Engineer: The target is the DNA mimic protein DMP19 C-terminal domain-containing protein from Vibrionaceae.

Target sequence: MKELIEKHKQGDLSDSDLIYCVYEFLFSKTMRDTEFSCLSESERHLFYTLALEGQVLNGGFYQYFDSCDGDNIFHAIEGFEVIGLRSAKKIAMKTLLLFQNSSPSMNEDVRREQLQGLTVKDFGVLQTLSHEFADLESENAKLFVRFIYSLS

Starting minibinder: MDFLEDLYDELKHMPSSEAISILYRKYDDYRNNNDDDDDDDVDKKFKRFIDAFRWRQAYRKRRERR

Modelled complex:
Amino acid sequence: MKELIEKHKQGDLSDSDLIYCVYEFLFSKTMRDTEFSCLSESERHLFYTLALEGQVLNGGFYQYFDSCDGDNIFHAIEGFEVIGLRSAKKIAMKTLLLFQNSSPSMNEDVRREQLQGLTVKDFGVLQTLSHEFADLESENAKLFVRFIYSLS
Amino acid sequence: MDFLEDLYDELKHMPSSEAISILYRKYDDYRNNNDDDDDDDVDKKFKRFIDAFRWRQAYRKRRERR
């Protein structure tokens, strides 16, 4: 982590490059230790929020909720608050309203069934929220970088 | 179990769409040959690896916008 921050300070990494390297570093820690106990609380906030961002930027909130990363939606919402990503948090919370009792399941199989119950109108709302999230990319990158620096 | 980590390290050097296709095939092969009730950790790892390659695709799109 500190080595990546130093490279970014020297101009050797862009904001996007730093975020990419940090995600890969965090993922690698969880891959070789299958328990998230190897991540600090701040690292978990960062990992859950970056995982959501990547899925949404790749295939929208539908892809996020259809993936196992979607198990962690409530952790990601908490992480957005801690990191200071207010607009991202608001958008993520609006996606909850599309689910019964504003409660997407933390179980992937149950959540996939919930997604199948959405109407065409609901999918349209989800798509709109995905575009709104994507519009925040540059703003979010700056706040992610600021938070990454605070971990050193 | 450790074969999954070696697989990930090999796959990260190829295009992410190809890596995802290989992971789905390997997962299907594993499930067909290992009908063991204790496979929940393996299933989770495959799905997490697929998610990681999807994440990498989003990052590649970011770099292309520079």

Analyst: Every structure and every verdict on binding here is computed, not measured.

Engineer: What does W55Y+Y59R do, in the binder's third helix?

Analyst: It is predicted to weaken binding. Trp55 lies against target Ile19, Tyr20, Tyr23, Ala51 and Gly54 and hydrogen-bonds to the Leu50 backbone; the smaller tyrosine loses that bond, Ile19 and Ala51. Arg59 gives up tyrosine's hydrogen bond to target Asp17 for salt bridges to Glu53 and Glu137. Either substitution could be responsible, and the starting design remains the template.

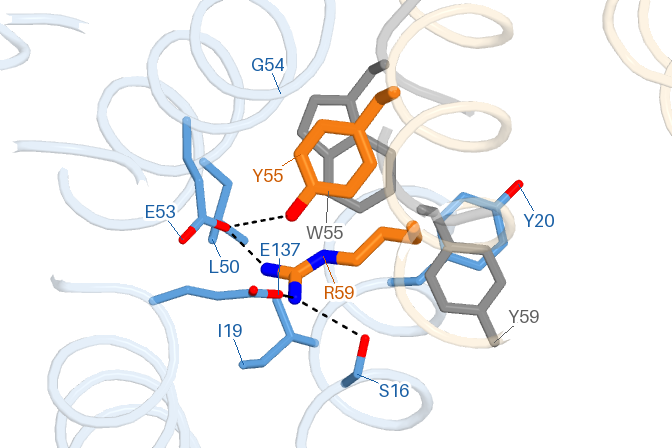
W55Y+Y59R near target Tyr20, Leu50, Glu53 and Glu137, with old side chains gray, new ones orange and target residues blue. In every panel, a dashed line is a polar contact in that particular model; the description keeps to bonds found in a majority of the models.

Engineer: And Q57S, on the same helix?

Analyst: Predicted binding weakens. Gln57 hydrogen-bonds to target Asn58, which serine is probably too short to reach properly. The template stays.

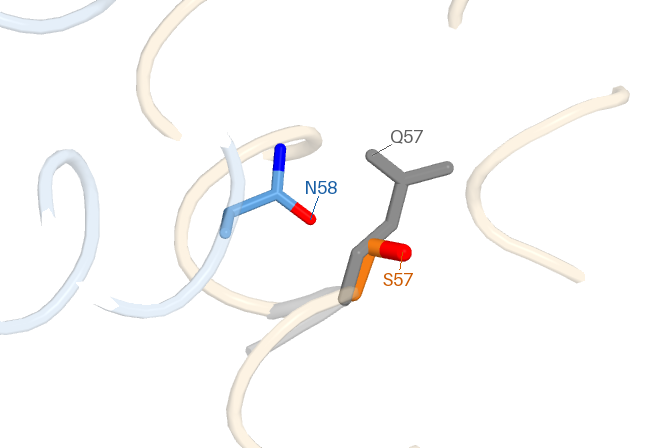
Q57S beside target Asn58.

Engineer: What about reversing a charge with R62D?

Analyst: Binding is predicted to stay about the same, so the template stands. Arg62 forms salt bridges with target Glu53 and Glu137, while aspartate makes no lasting contact. Those bridges appear dispensable, perhaps because water competes for exposed charges.

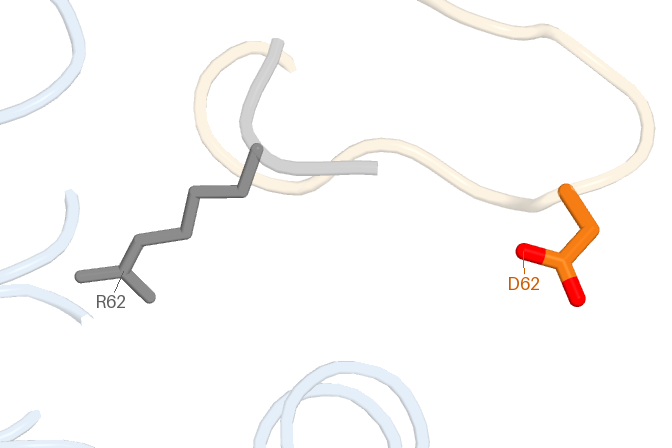
R62D, with the old binder laid onto the new pose and no target residue close enough to draw.

Engineer: Next door, R63H?

Analyst: The prediction hardly moves. Histidine replaces the salt bridge to target Asp17 with a hydrogen bond, so a full positive charge seems unnecessary. The template keeps arginine.

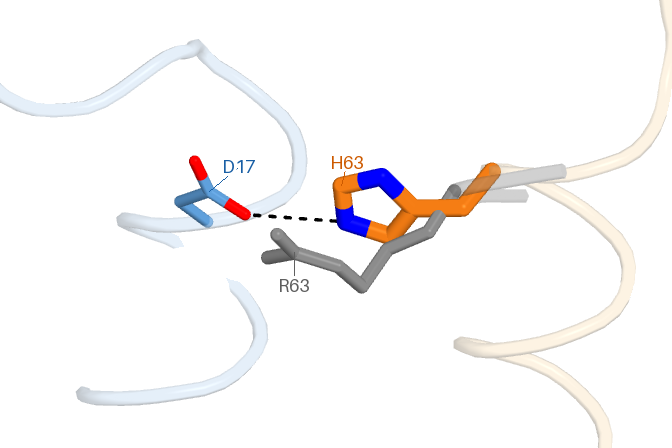
R63H beside target Asp17.

Engineer: How does A52I+R62Q fare?

Analyst: It is predicted to weaken binding greatly and is dropped. Ala52 sits against target Phe27, and branched isoleucine may not fit there. Since position 62 tolerates aspartate, Ile52 is the likelier cause, but the mutant has no reliable pose to confirm this.

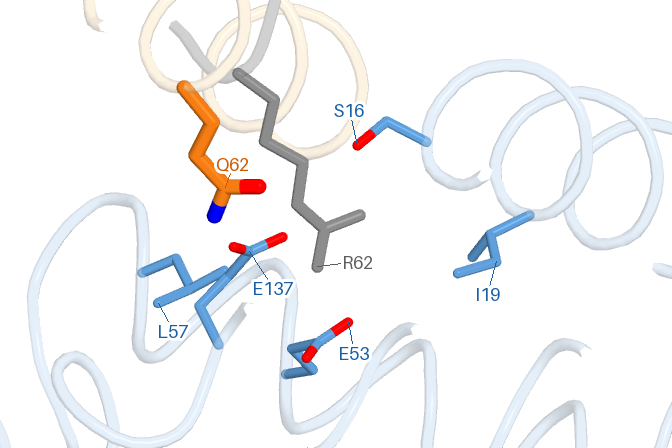
R62Q with target Glu53, Leu57 and Glu137.

Engineer: Suppose tyrosine comes with a different partner, in W55Y+Q57N?

Analyst: Predicted binding is essentially unchanged, as is the template. Tyr55 covers target Tyr20, Tyr23, Leu50 and Gly54, and Asn57 preserves the hydrogen bond to target Asn58. A smaller ring and a shorter amide seem adequate, which casts suspicion on Arg59 in the first mutant.

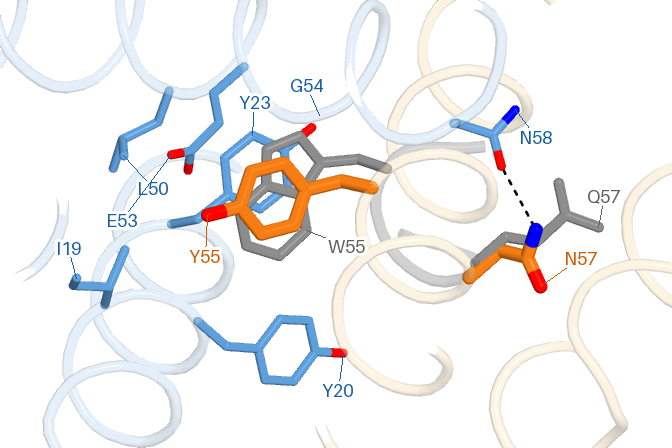
W55Y+Q57N with target Tyr20, Tyr23, Leu50, Gly54 and Asn58.

Engineer: What of D9E+R63A, spanning the first and third helices?

Analyst: The pair makes no real difference to predicted binding and is not kept. Either acid at position 9 only grazes target Met31. Ala63 abandons target Asp17 altogether, again suggesting that this salt bridge adds little.

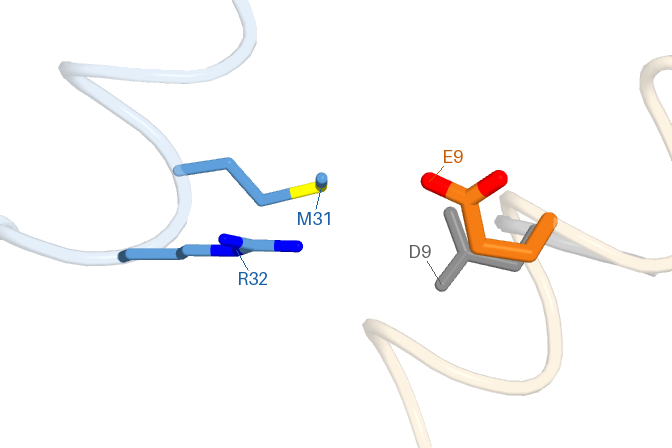
D9E near target Met31 and Arg32.

Engineer: And two smaller side chains, A52G+R56V?

Analyst: They are predicted to weaken binding, so the template holds. Gly52 loses most of alanine's contact with target Phe27, and glycine tends to destabilize helices. Val56 rests on target Tyr20 but loses arginine's hydrogen bond to it and the salt bridge to Glu24. Binder Arg48 also slips off target Phe27. The two substitutions' effects cannot be separated.

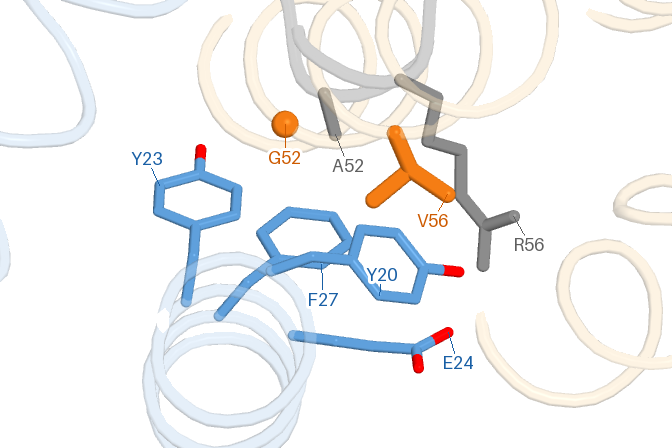
A52G+R56V with target Tyr20, Tyr23, Glu24 and Phe27.

Engineer: What happens with R56W+R62Q?

Analyst: Weaker binding is predicted, and both are discarded. Trp56 trades arginine's polar bonds for packing against target Tyr20, Tyr23 and Glu24, while binder Tyr8 loses its hydrogen bond to Glu24. Gln62 still touches target Glu137, now through a hydrogen bond. Crowding by the tryptophan is plausible but unproven.

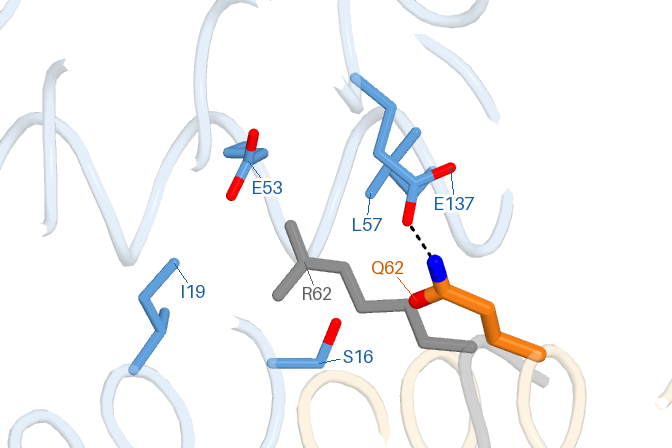
R62Q near target Glu53, Leu57 and Glu137.

Engineer: How about K44L+R54N+R62Y, all in the third helix?

Analyst: This mutant is predicted to weaken binding and is set aside. It removes three positive charges facing an acidic target, including Lys44, which pairs with target Asp71. Lost attraction may matter, but with no dependable pose the contacts cannot explain the result.

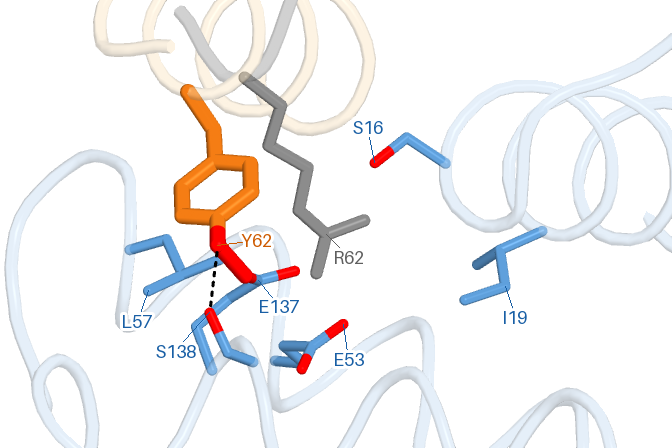
R62Y with target Glu53, Leu57, Glu137 and Ser138.

Engineer: And R66K, at the binder's tail?

Analyst: Predicted binding stays level. Arg66 only brushes target Ser14 and Ser16, and lysine finds no stable partner, so little seems at stake. The template is unchanged.

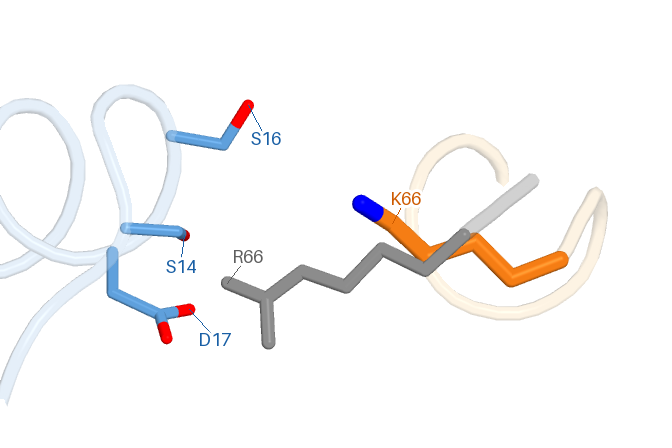
R66K near target Ser14, Ser16 and Asp17.

Engineer: What does D51S do, within the third helix?

Analyst: It is predicted to strengthen binding. Asp51 hydrogen-bonds to the backbone of target Cys68 and Asp69, but holds its negative charge close to that of Asp69. Neutral serine hydrogen-bonds to Asp69 and retains the backbone bond to target Gln55, so relief of repulsion probably explains the gain. Binder Arg56 loses its salt bridge to target Glu24, yet this mutant becomes the template.

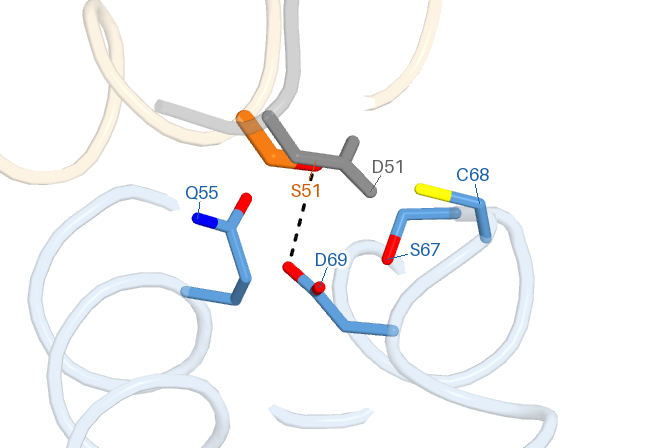
D51S with target Gln55, Ser67, Cys68 and Asp69.

Engineer: On that template, Y8E+Y59R+R62I?

Analyst: The trio is predicted to weaken binding and is not adopted. Tyr8, in the first helix, packs against target Phe27 and Met31 and hydrogen-bonds to Glu24; glutamate loses all that and puts like charges together. Arg59 again leaves target Asp17 for Glu53 and Glu137, while Ile62 touches Glu137 without a salt bridge. Losing the aromatic rings may be costly, though neither loss is isolated.

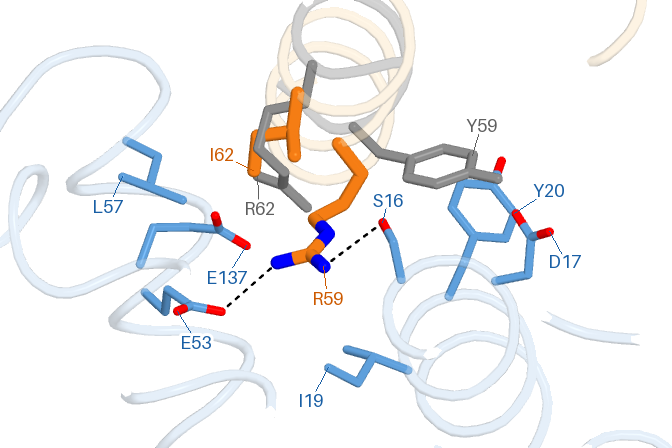
Y59R+R62I with target Asp17, Tyr20, Glu53 and Glu137.

Engineer: What about D40E+K45R, early in the third helix?

Analyst: Stronger binding is predicted, and both enter the template. Neither acid at position 40 has a lasting target contact. Lys45 scarcely reaches target Met31 in the previous template, whereas arginine hydrogen-bonds to its backbone and lies against Arg32, despite their like charges. That makes Arg45 the likelier contributor, although Glu40 could help by favoring the helix.

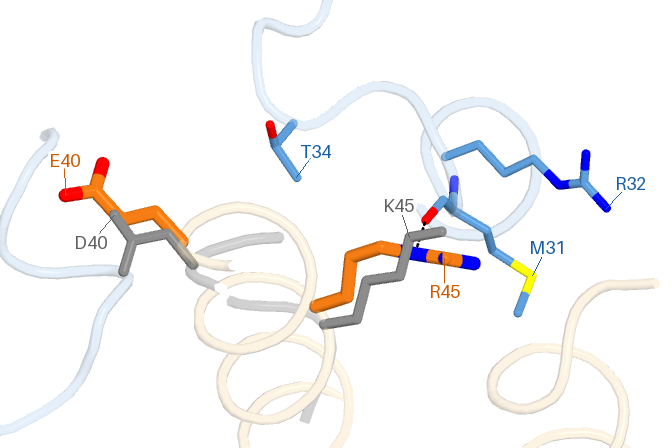
D40E+K45R with target Met31, Arg32 and Thr34.

Engineer: And F49L+S51N+W55Y?

Analyst: Together they are predicted to strengthen binding, giving a new template. Leu49 takes over phenylalanine's packing against target Phe27. Asn51, still neutral, keeps serine's bonds, adds one to target Ser67 and packs against Gln55 and Asp69. Tyr55 loses target Ile19 and the Leu50 backbone bond but retains the other packing. Asparagine's added contacts may explain the gain, but no mutant tests it alone.

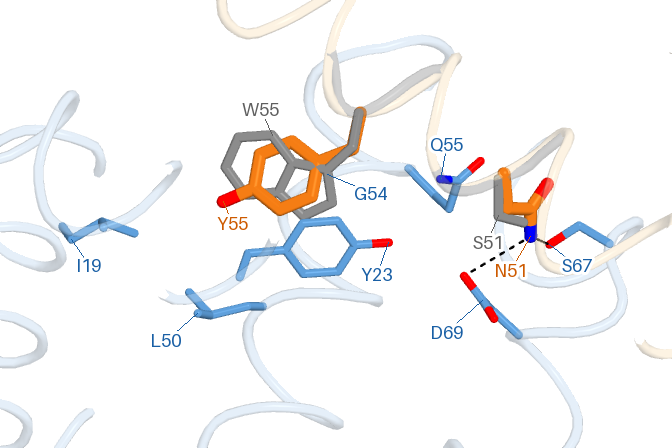
S51N+W55Y with target Tyr23, Leu50, Gln55, Ser67 and Asp69.

Engineer: What comes of F3Y+D9L+D38E, in the first helix and a loop?

Analyst: Binding is predicted to be much as before, so the template stays. None of these positions holds a target contact before or after. A salt bridge appears between binder Lys12 and target Glu24, without evident benefit.

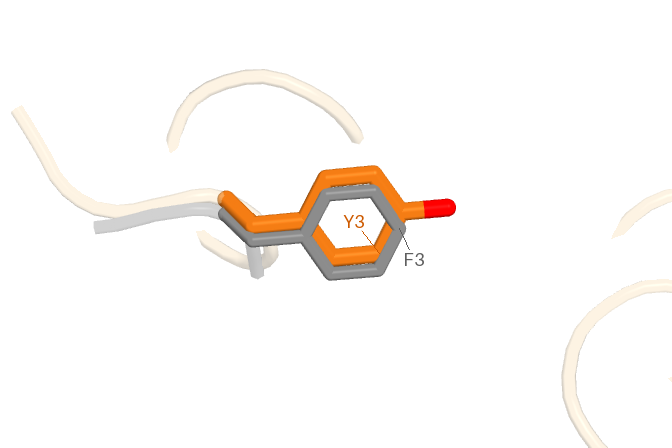
F3Y, with no target residue close enough to draw.

Engineer: And R56I, back in the third helix?

Analyst: Predicted binding is about equal, and arginine stays. In this template Arg56 only packs against target Tyr20, which isoleucine also does, so its charge appears unnecessary here.

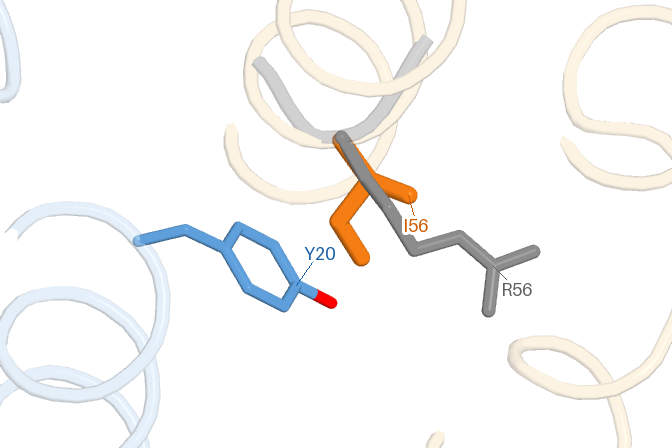
R56I beside target Tyr20.

Engineer: Which design comes out best overall?

Analyst: The one carrying D40E+K45R+F49L+D51N+W55Y relative to the start. It is predicted to bind far more strongly, with a confidently modelled interface.

Its sequence: MDFLEDLYDELKHMPSSEAISILYRKYDDYRNNNDDDDDEDVDKRFKRLINAFRYRQAYRKRRERR

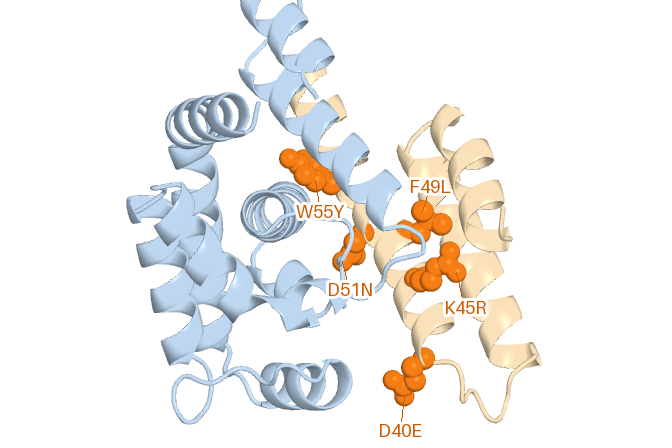
The whole final complex, with the target pale blue, the binder pale orange and side chains that differ from the start as orange spheres.

Engineer: So what does this target want from a binder?

Analyst: The predictions favor a helix that combines close packing with neutral hydrogen bonding. Binder position 55 suits an aromatic ring against target Tyr20, Tyr23 and Gly54, with Tyr59 alongside on Tyr20 and Asp17. Target Phe27 is covered by binder Tyr8, Arg48, a hydrophobic residue at 49 and a small alanine at 52.

The clearest preference is for a neutral polar residue at binder position 51, serine or asparagine, facing target Asp69. An amide at 57 reaches target Asn58, and arginine at 45 probably helps at the Met31 backbone. Binder Lys44 and Lys47 pair with target Asp71 and Glu108, though their worth is not isolated. Positive charges at 62 and 63 each seem optional, as does the one at 56 in the final design.

The predictions argue against aspartate at 51 and serine at 57. Less certainly, since these come only in combinations, they disfavor glycine or isoleucine at 52, tryptophan at 56, and charged replacements for Tyr8 or Tyr59.